Biochemist: The target is the UPF0291 protein lin0497 from Listeria innocua serovar 6a. Its largely helical site mixes greasy side chains with arginines, lysines and amides, so a binder has to cover hydrocarbon while accommodating the polar groups beside it.

The target sequence: MKLLLKNINELAAKQKSEGLTAFEKERQAALRQEYLKKIRGTVQDNLHHVTIIDPLGDDVTPKKLKEIQAELRG

The starting 80-residue minibinder: SPTMRDIVEEMLNLLEVNSLEELVRVLKRILRLIKAVKGPEAKKIADKGEKKLEAAEEKDDYDVVIRTEIHENIIRIVNQ

Modelled complex:
Amino acid sequence: MKLLLKNINELAAKQKSEGLTAFEKERQAALRQEYLKKIRGTVQDNLHHVTIIDPLGDDVTPKKLKEIQAELRG
Amino acid sequence: SPTMRDIVEEMLNLLEVNSLEELVRVLKRILRLIKAVKGPEAKKIADKGEKKLEAAEEKDDYDVVIRTEIHENIIRIVNQ
Repeated sequence: MKLLLKNINELAAKQKSEGLTAFEKERQAALRQEYLKKIRGTVQDNLHHVTIIDPLGDDVTPKKLKEIQAELRG
Repeated sequence: SPTMRDIVEEMLNLLEVNSLEELVRVLKRILRLIKAVKGPEAKKIADKGEKKLEAAEEKDDYDVVIRTEIHENIIRIVNQ
């Protein structure tokens, strides 16, 4: 994560001062996609263990989340 | 009225984001839900995050979402 943020910030600073070449724009887009992938992974890892129980004791966990959790267990 | 289920449903939308602009839109919706569902400390944190994202949108500077780690704050609040 730290190296990814450093590389993104360097391109952002260069974009403000000089602009980016076509190659550098493609690199920026690739780094942004890498960041999004890490965010999706972090969110999934945290949601994998989430169950929502309402005050009445009923399981109200969203169906989509239960499907994702079941898929990961096989 | 909004509940924790609504927050988790929006967090599931984060699994499908494909751009920083889309990430910002989903995070803003989550932060608004947190303000409606959670107590004063979480509301204060969510309000700061929402203001940072709105400022980023006004300046067309979506890389700010990367530097602010707002997703980590959301995860921490949800696990409380």

Structural biologist: All structures and binding outcomes here are computed from models, not measured.

Biochemist: How do you rate the binder replacements Val65 to Ile, His71 to Leu and Asn79 to Leu?

Structural biologist: Beneficial, by prediction, and all carry forward. In the binder's fourth helix, Leu71 keeps histidine's contact with target Ile39 and adds Val43. Asn79 only grazes target Asn46, whereas Leu79 rests against Asn46, Leu47 and Val50. Position 65 still just brushes target Tyr35. Better hydrophobic coverage is a plausible cause, though no replacement is isolated.

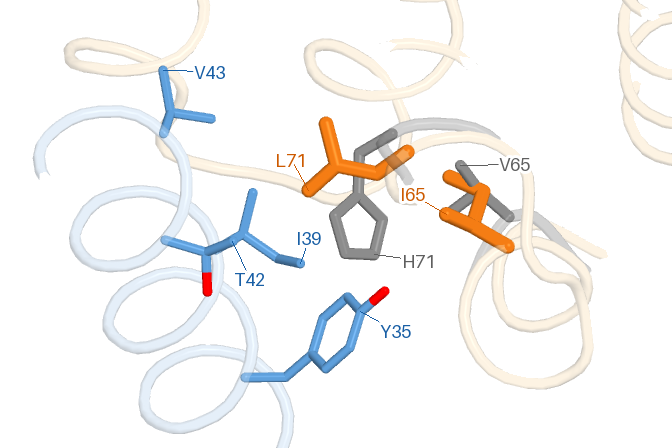
His71 to Leu and Val65 to Ile near target Tyr35, Ile39 and Val43, with old side chains gray, new ones orange and target residues blue. In every panel, a dashed line is a polar contact in that particular model; some don't hold up in repeat predictions, and the text doesn't count them.

Biochemist: What consequence does Lys59 to Asn have?

Structural biologist: Predicted binding becomes weaker than in the best design so far, so lysine stays. Neither residue, in the third helix, steadily touches the target, and the contacts offer no explanation.

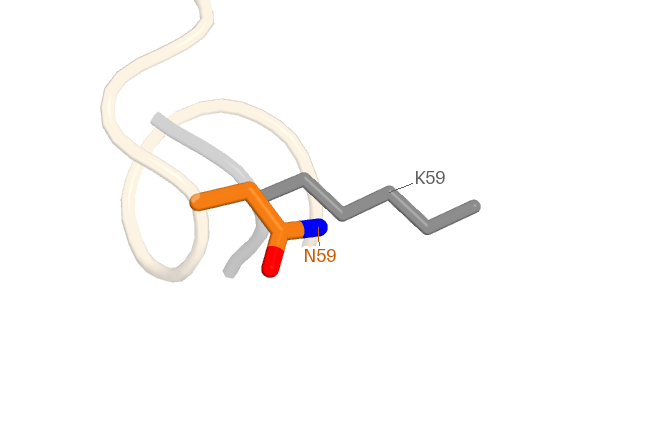
Lys59 to Asn, with no target residue close enough to draw.

Biochemist: With Asp60 to Glu and Ile66 to Val, does it bind less or more avidly?

Structural biologist: Slightly more avidly, as modelled, and both are kept. Loop position 60 has no lasting target contact either way. In the fourth helix, the smaller Val66 retains target Ile8 and Tyr35 but gives up Leu5, which hardly explains a gain.

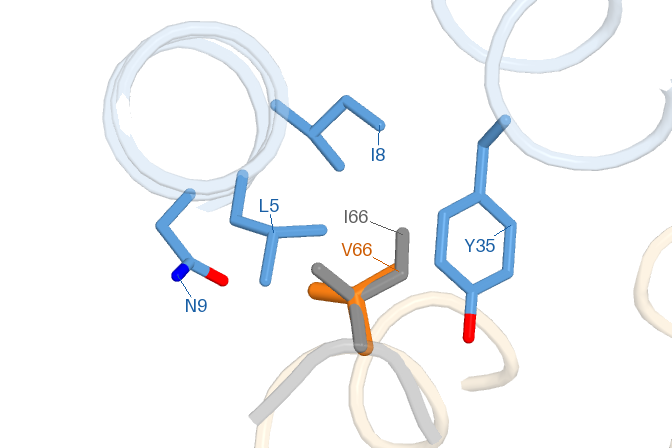
Ile66 to Val near target Leu5, Ile8 and Tyr35.

Biochemist: Are Glu9 to Tyr, Leu23 to Val and Asp63 to Glu likely to make it stickier?

Structural biologist: No, it is predicted to be far less sticky, so they are dropped. In the first helix, Tyr9 leans on target Pro62, which glutamate only skims. In the second, position 23 switches from target Leu36 to Ile39. Loop residue Glu63 keeps target Ala12 and the Arg32 salt bridge, adding Ile8. Elsewhere, binder Leu12 loses target Pro62 and binder Leu71 loses target Val43, so the overall fit may suffer.

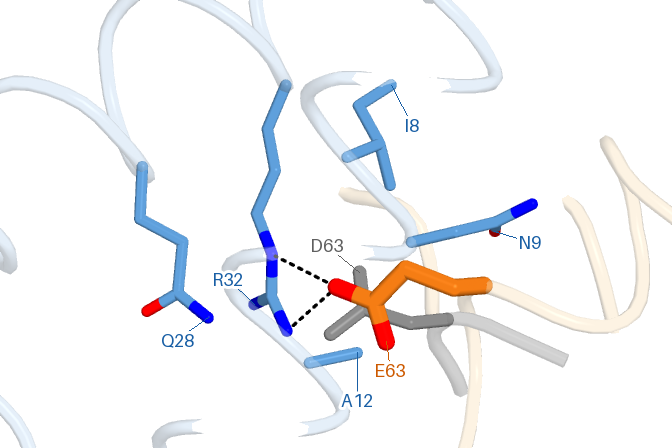
Asp63 to Glu near target Ile8, Ala12 and Arg32.

Biochemist: Are Leu15 to Phe and Leu79 to Lys positive, negative or null for affinity?

Structural biologist: Strongly negative, by prediction, and both leucines stay. In the first helix, Phe15 keeps target Arg40, Val43 and Gln44 and reaches Ile68. Lys79 trades packing against target Asn46 and Leu47 for a hydrogen bond to Asn46. Binder Leu12 also loses target Leu47, so uncovering that greasy residue may be costly.

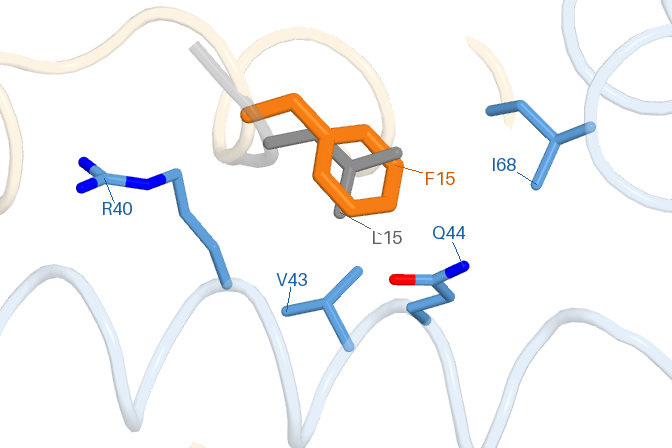
Leu15 to Phe near target Arg40, Val43, Gln44 and Ile68.

Biochemist: Does a round of Leu15 to Gln, Asn18 to Asp and Val66 to Glu help or hurt?

Structural biologist: It hurts computed binding and is set aside. Gln15 hydrogen-bonds with target Arg40 but loses Gln44. Loop residue 18 loses its backbone hydrogen bond to target Gln33. Glu66 leaves target Ile8 while gaining Leu5, a hydrogen bond to Tyr35 and a salt bridge with Lys38. The new bonds may not repay the cost of stripping water from polar groups.

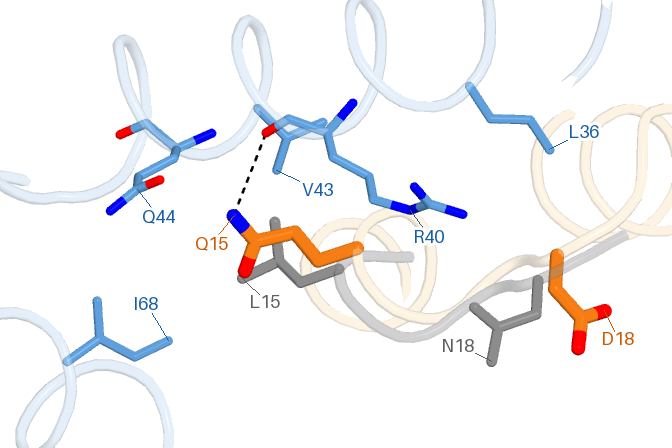
Leu15 to Gln and Asn18 to Asp near target Leu36, Arg40, Val43 and Gln44.

Biochemist: How do you rate Ala56 to Met?

Structural biologist: Harmful, the prediction says, so alanine remains. This third-helix position makes no stable target contact in either form, leaving the loss unexplained.

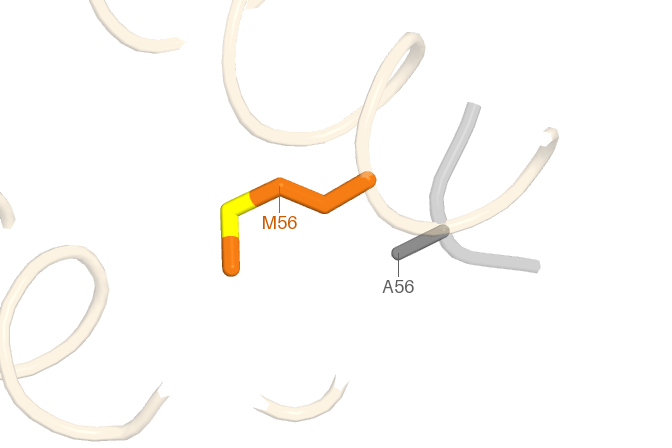
Ala56 to Met, with no target residue near enough to show.

Biochemist: What follows from Arg5 to Lys, Leu15 to Glu and Ala55 to Glu?

Structural biologist: Modelled binding weakens, and none is kept. In the first helix, Arg5 lies against target Val60 and Pro62 and hydrogen-bonds to the Val60 backbone; lysine retains only Pro62. Glu15 loses packing against target Arg40, while position 55 has no steady partner. Either loss could matter.

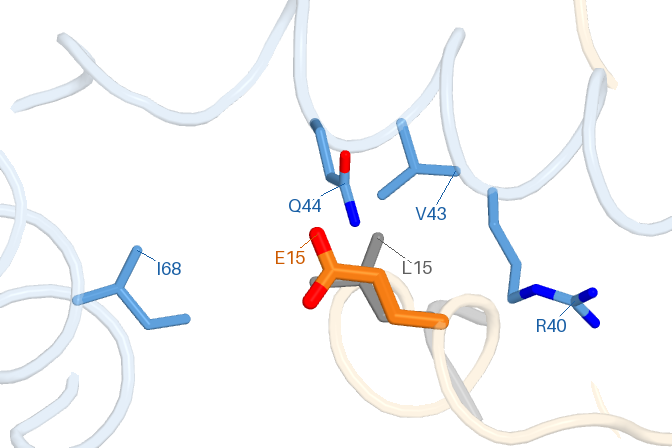
Leu15 to Glu near target Arg40, Val43 and Gln44.

Biochemist: Is binding less or more avid with Arg5 to Trp, Leu15 to Glu and Leu20 to Phe?

Structural biologist: Far less avid, as computed, so the best design so far stands. Trp5 spreads onto target Ile52 and Thr61 but lacks the Val60 hydrogen bond. Glu15 exchanges packing against target Arg40 and Gln44 for hydrogen bonds to Arg40 and His48. Phe20, in the second helix, keeps target Arg32, Tyr35 and Leu36. Binder Val8 loses target Ile52 and Pro62, perhaps crowded out by tryptophan.

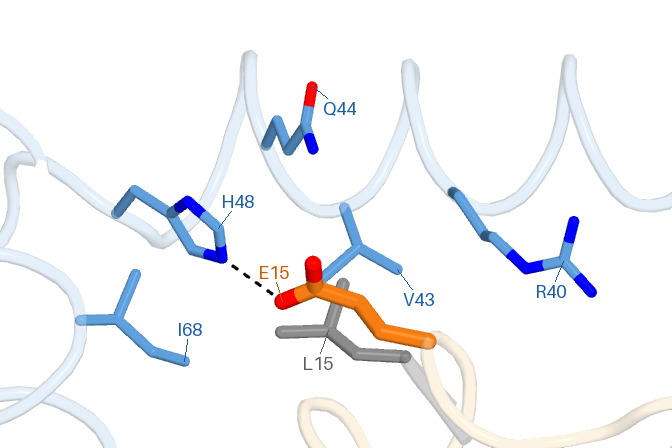
Leu15 to Glu near target Arg40, Val43 and His48.

Biochemist: Is Asp63 to Met likely to make the binder stickier?

Structural biologist: No, it is expected to be less sticky, so aspartate stays. Asp63 touches target Ala12 and pairs with Arg32, whereas methionine rests on Asn9 instead. The lost salt bridge may contribute, although the earlier Glu63 combination keeps it and still fares badly.

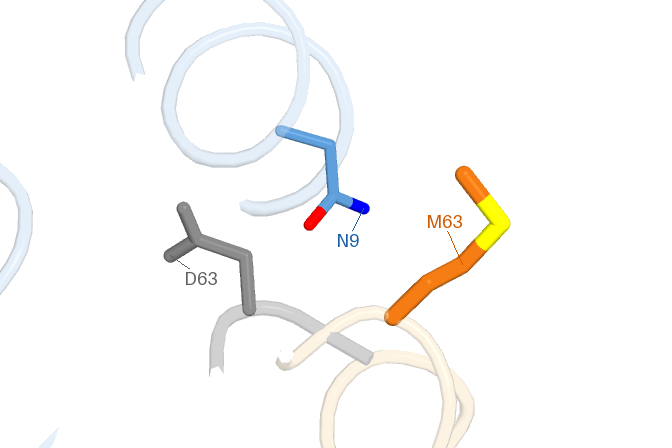
Asp63 to Met near target Asn9, with the old binder laid onto the new pose.

Biochemist: Is Val66 to Met positive, negative or null?

Structural biologist: Negative for predicted affinity, so valine stays. Methionine keeps target Ile8 and Tyr35 and adds Leu5. Isoleucine and glutamate also reach target Leu5 in less favored designs, suggesting that a compact side chain fits better here.

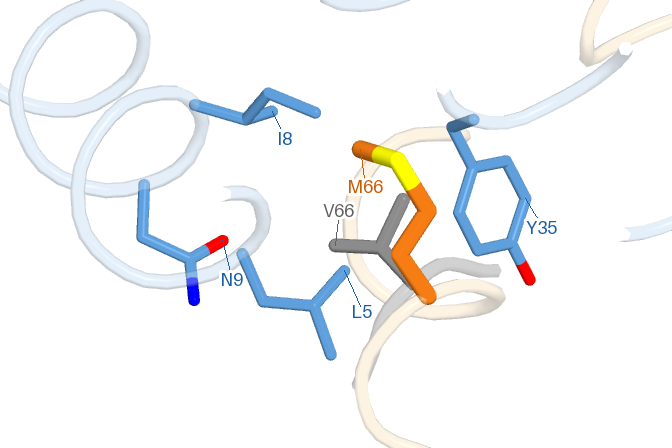
Val66 to Met near target Leu5, Ile8 and Tyr35.

Biochemist: Does Val8 to Lys help or hurt?

Structural biologist: It hurts in the model and is dropped. This first-helix valine nestles against target Ile52 and Pro62, while lysine meets Val50 and Ile52. Binder Arg5 also loses its hydrogen bond to target Val60. A long, charged side chain probably suits this nonpolar patch poorly.

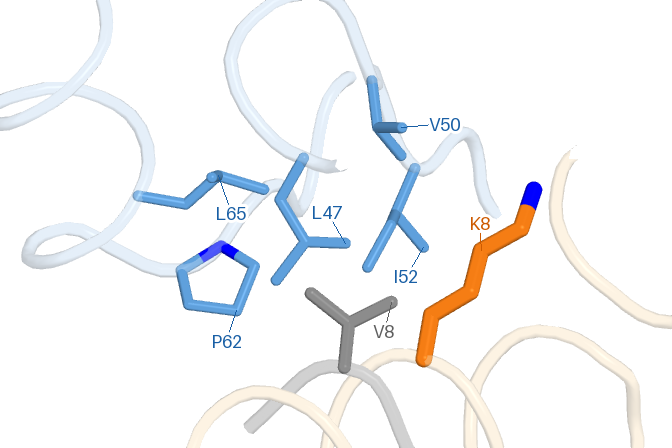
Val8 to Lys near target Val50, Ile52 and Pro62.

Biochemist: How would you rate Ile65 to Trp?

Structural biologist: Probably harmful, though the prediction leaves doubt, and isoleucine stays. Instead of brushing target Tyr35, the large ring lies against Lys2 and Leu5. Those added contacts do not explain a loss.

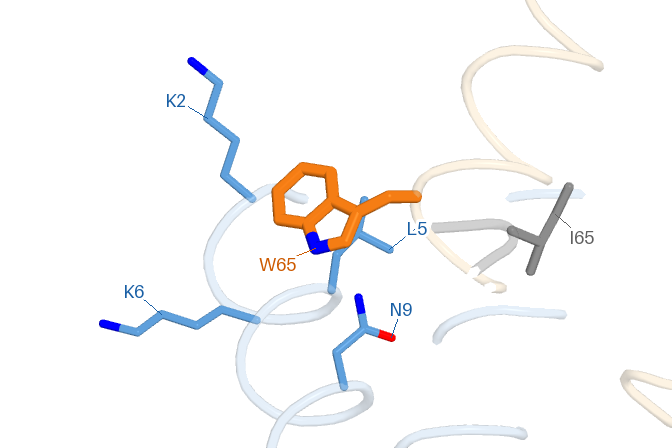
Ile65 to Trp near target Lys2 and Leu5, with the old binder laid onto the new pose.

Biochemist: What do Leu15 to Ile and Arg67 to Asp do to binding?

Structural biologist: It is predicted to weaken, so neither is kept. Ile15, branching nearer the backbone, loses target Arg40. In the fourth helix, Arg67 touches and hydrogen-bonds to target Asn9 but sits near the like charge of Lys16; Asp67 instead bonds through its backbone to target Tyr35. This round cannot separate the two effects.

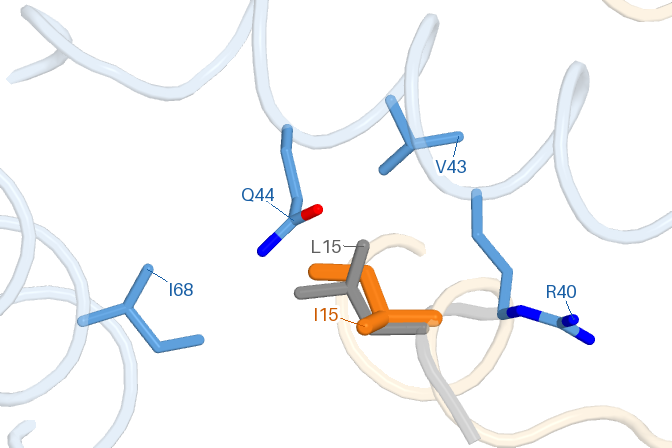
Leu15 to Ile near target Arg40, Val43 and Gln44.

Biochemist: Do Leu12 to Ile, Val17 to Tyr and Arg67 to Ser make it bind less or more avidly?

Structural biologist: Far less avidly, by prediction, and all are discarded. In the first helix, Ile12 keeps target Leu65 but moves from Leu47 and Pro62 to Lys64 and Ile68. Loop residue 17 retains its backbone hydrogen bond to target Arg40. Ser67 loses target Asn9 and only skims Leu5 and Tyr35. Binder Val8 loses target Pro62 too, so disturbed first-helix packing may contribute.

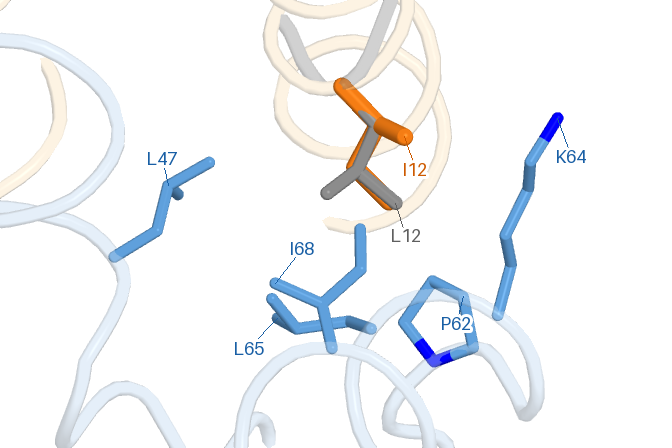
Leu12 to Ile near target Leu47, Pro62, Lys64, Leu65 and Ile68.

Biochemist: Is Arg67 to Ile likely to make it stickier?

Structural biologist: Yes, it is predicted to be stickier, and it carries forward. Ile67 gives up target Asn9 and merely grazes Tyr35, but the like charge near target Lys16 is gone. Relieved repulsion may help, although aspartate and serine also remove that charge in losing combinations. The helix may also settle better: binder Val64 now lies against target Leu5, Ile8 and Tyr35, and binder Asp61 forms a salt bridge with target Lys16.

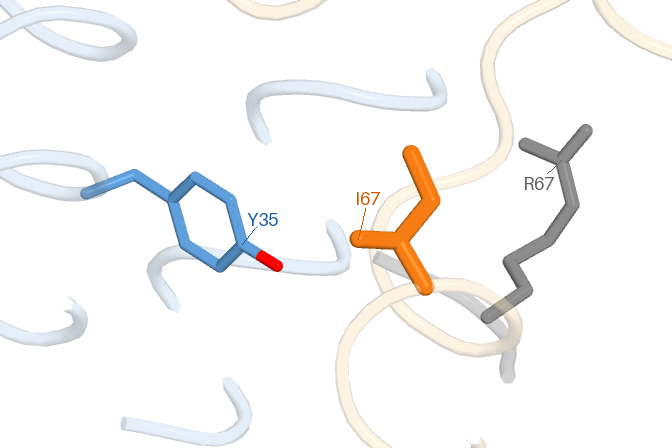
Arg67 to Ile near target Tyr35, with the old binder laid onto the new pose.

Biochemist: Which design is best overall?

Structural biologist: That one, predicted to bind far better than the start. It carries Asp60 to Glu, Val65 to Ile, Ile66 to Val, Arg67 to Ile, His71 to Leu and Asn79 to Leu.

Its sequence: SPTMRDIVEEMLNLLEVNSLEELVRVLKRILRLIKAVKGPEAKKIADKGEKKLEAAEEKEDYDVIVITEILENIIRIVLQ

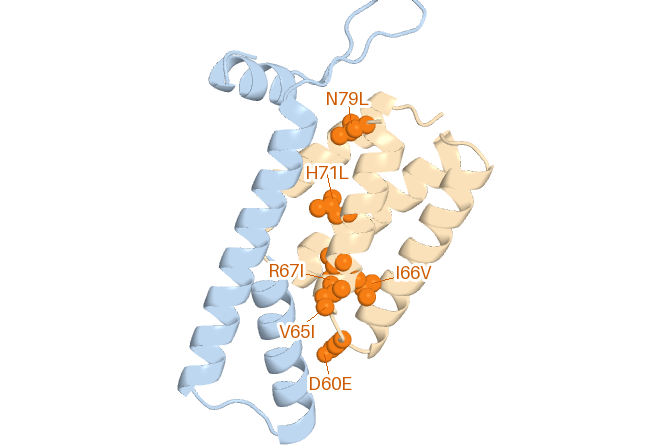
The final complex, with the target pale blue, the binder pale orange and side chains that differ from the start as orange spheres.

Biochemist: So what does this target want from a binder?

Structural biologist: The predictions favor moderately sized aliphatic side chains along the first and fourth helices. Binder Val8 and Leu12 cover the target patch around Leu47, Ile52 and Pro62. Binder Leu15 meets target Arg40, Val43 and Gln44, while binder Leu71 and Leu79 cover target Ile39, Val43, Asn46 and Leu47. Binder Val64 serves the patch around target Tyr35, with valine preferred at 66 and isoleucine at 67.

Polar support comes from binder Arg5 bonding to the target Val60 backbone, and binder Glu16 and Asp61 pairing with target Lys64 and Lys16. Aspartate is favored at binder position 63, where it ends up bonding to target Asn9.

On the binder, the predictions discourage lysine at 8, methionine at 63 or 66, and arginine at 67. Lysine at 79 and every replacement tried for Arg5, Leu12 or Leu15 also look unfavorable, though only in combinations. Extra contacts alone do not promise better predicted binding, especially when existing packing is lost.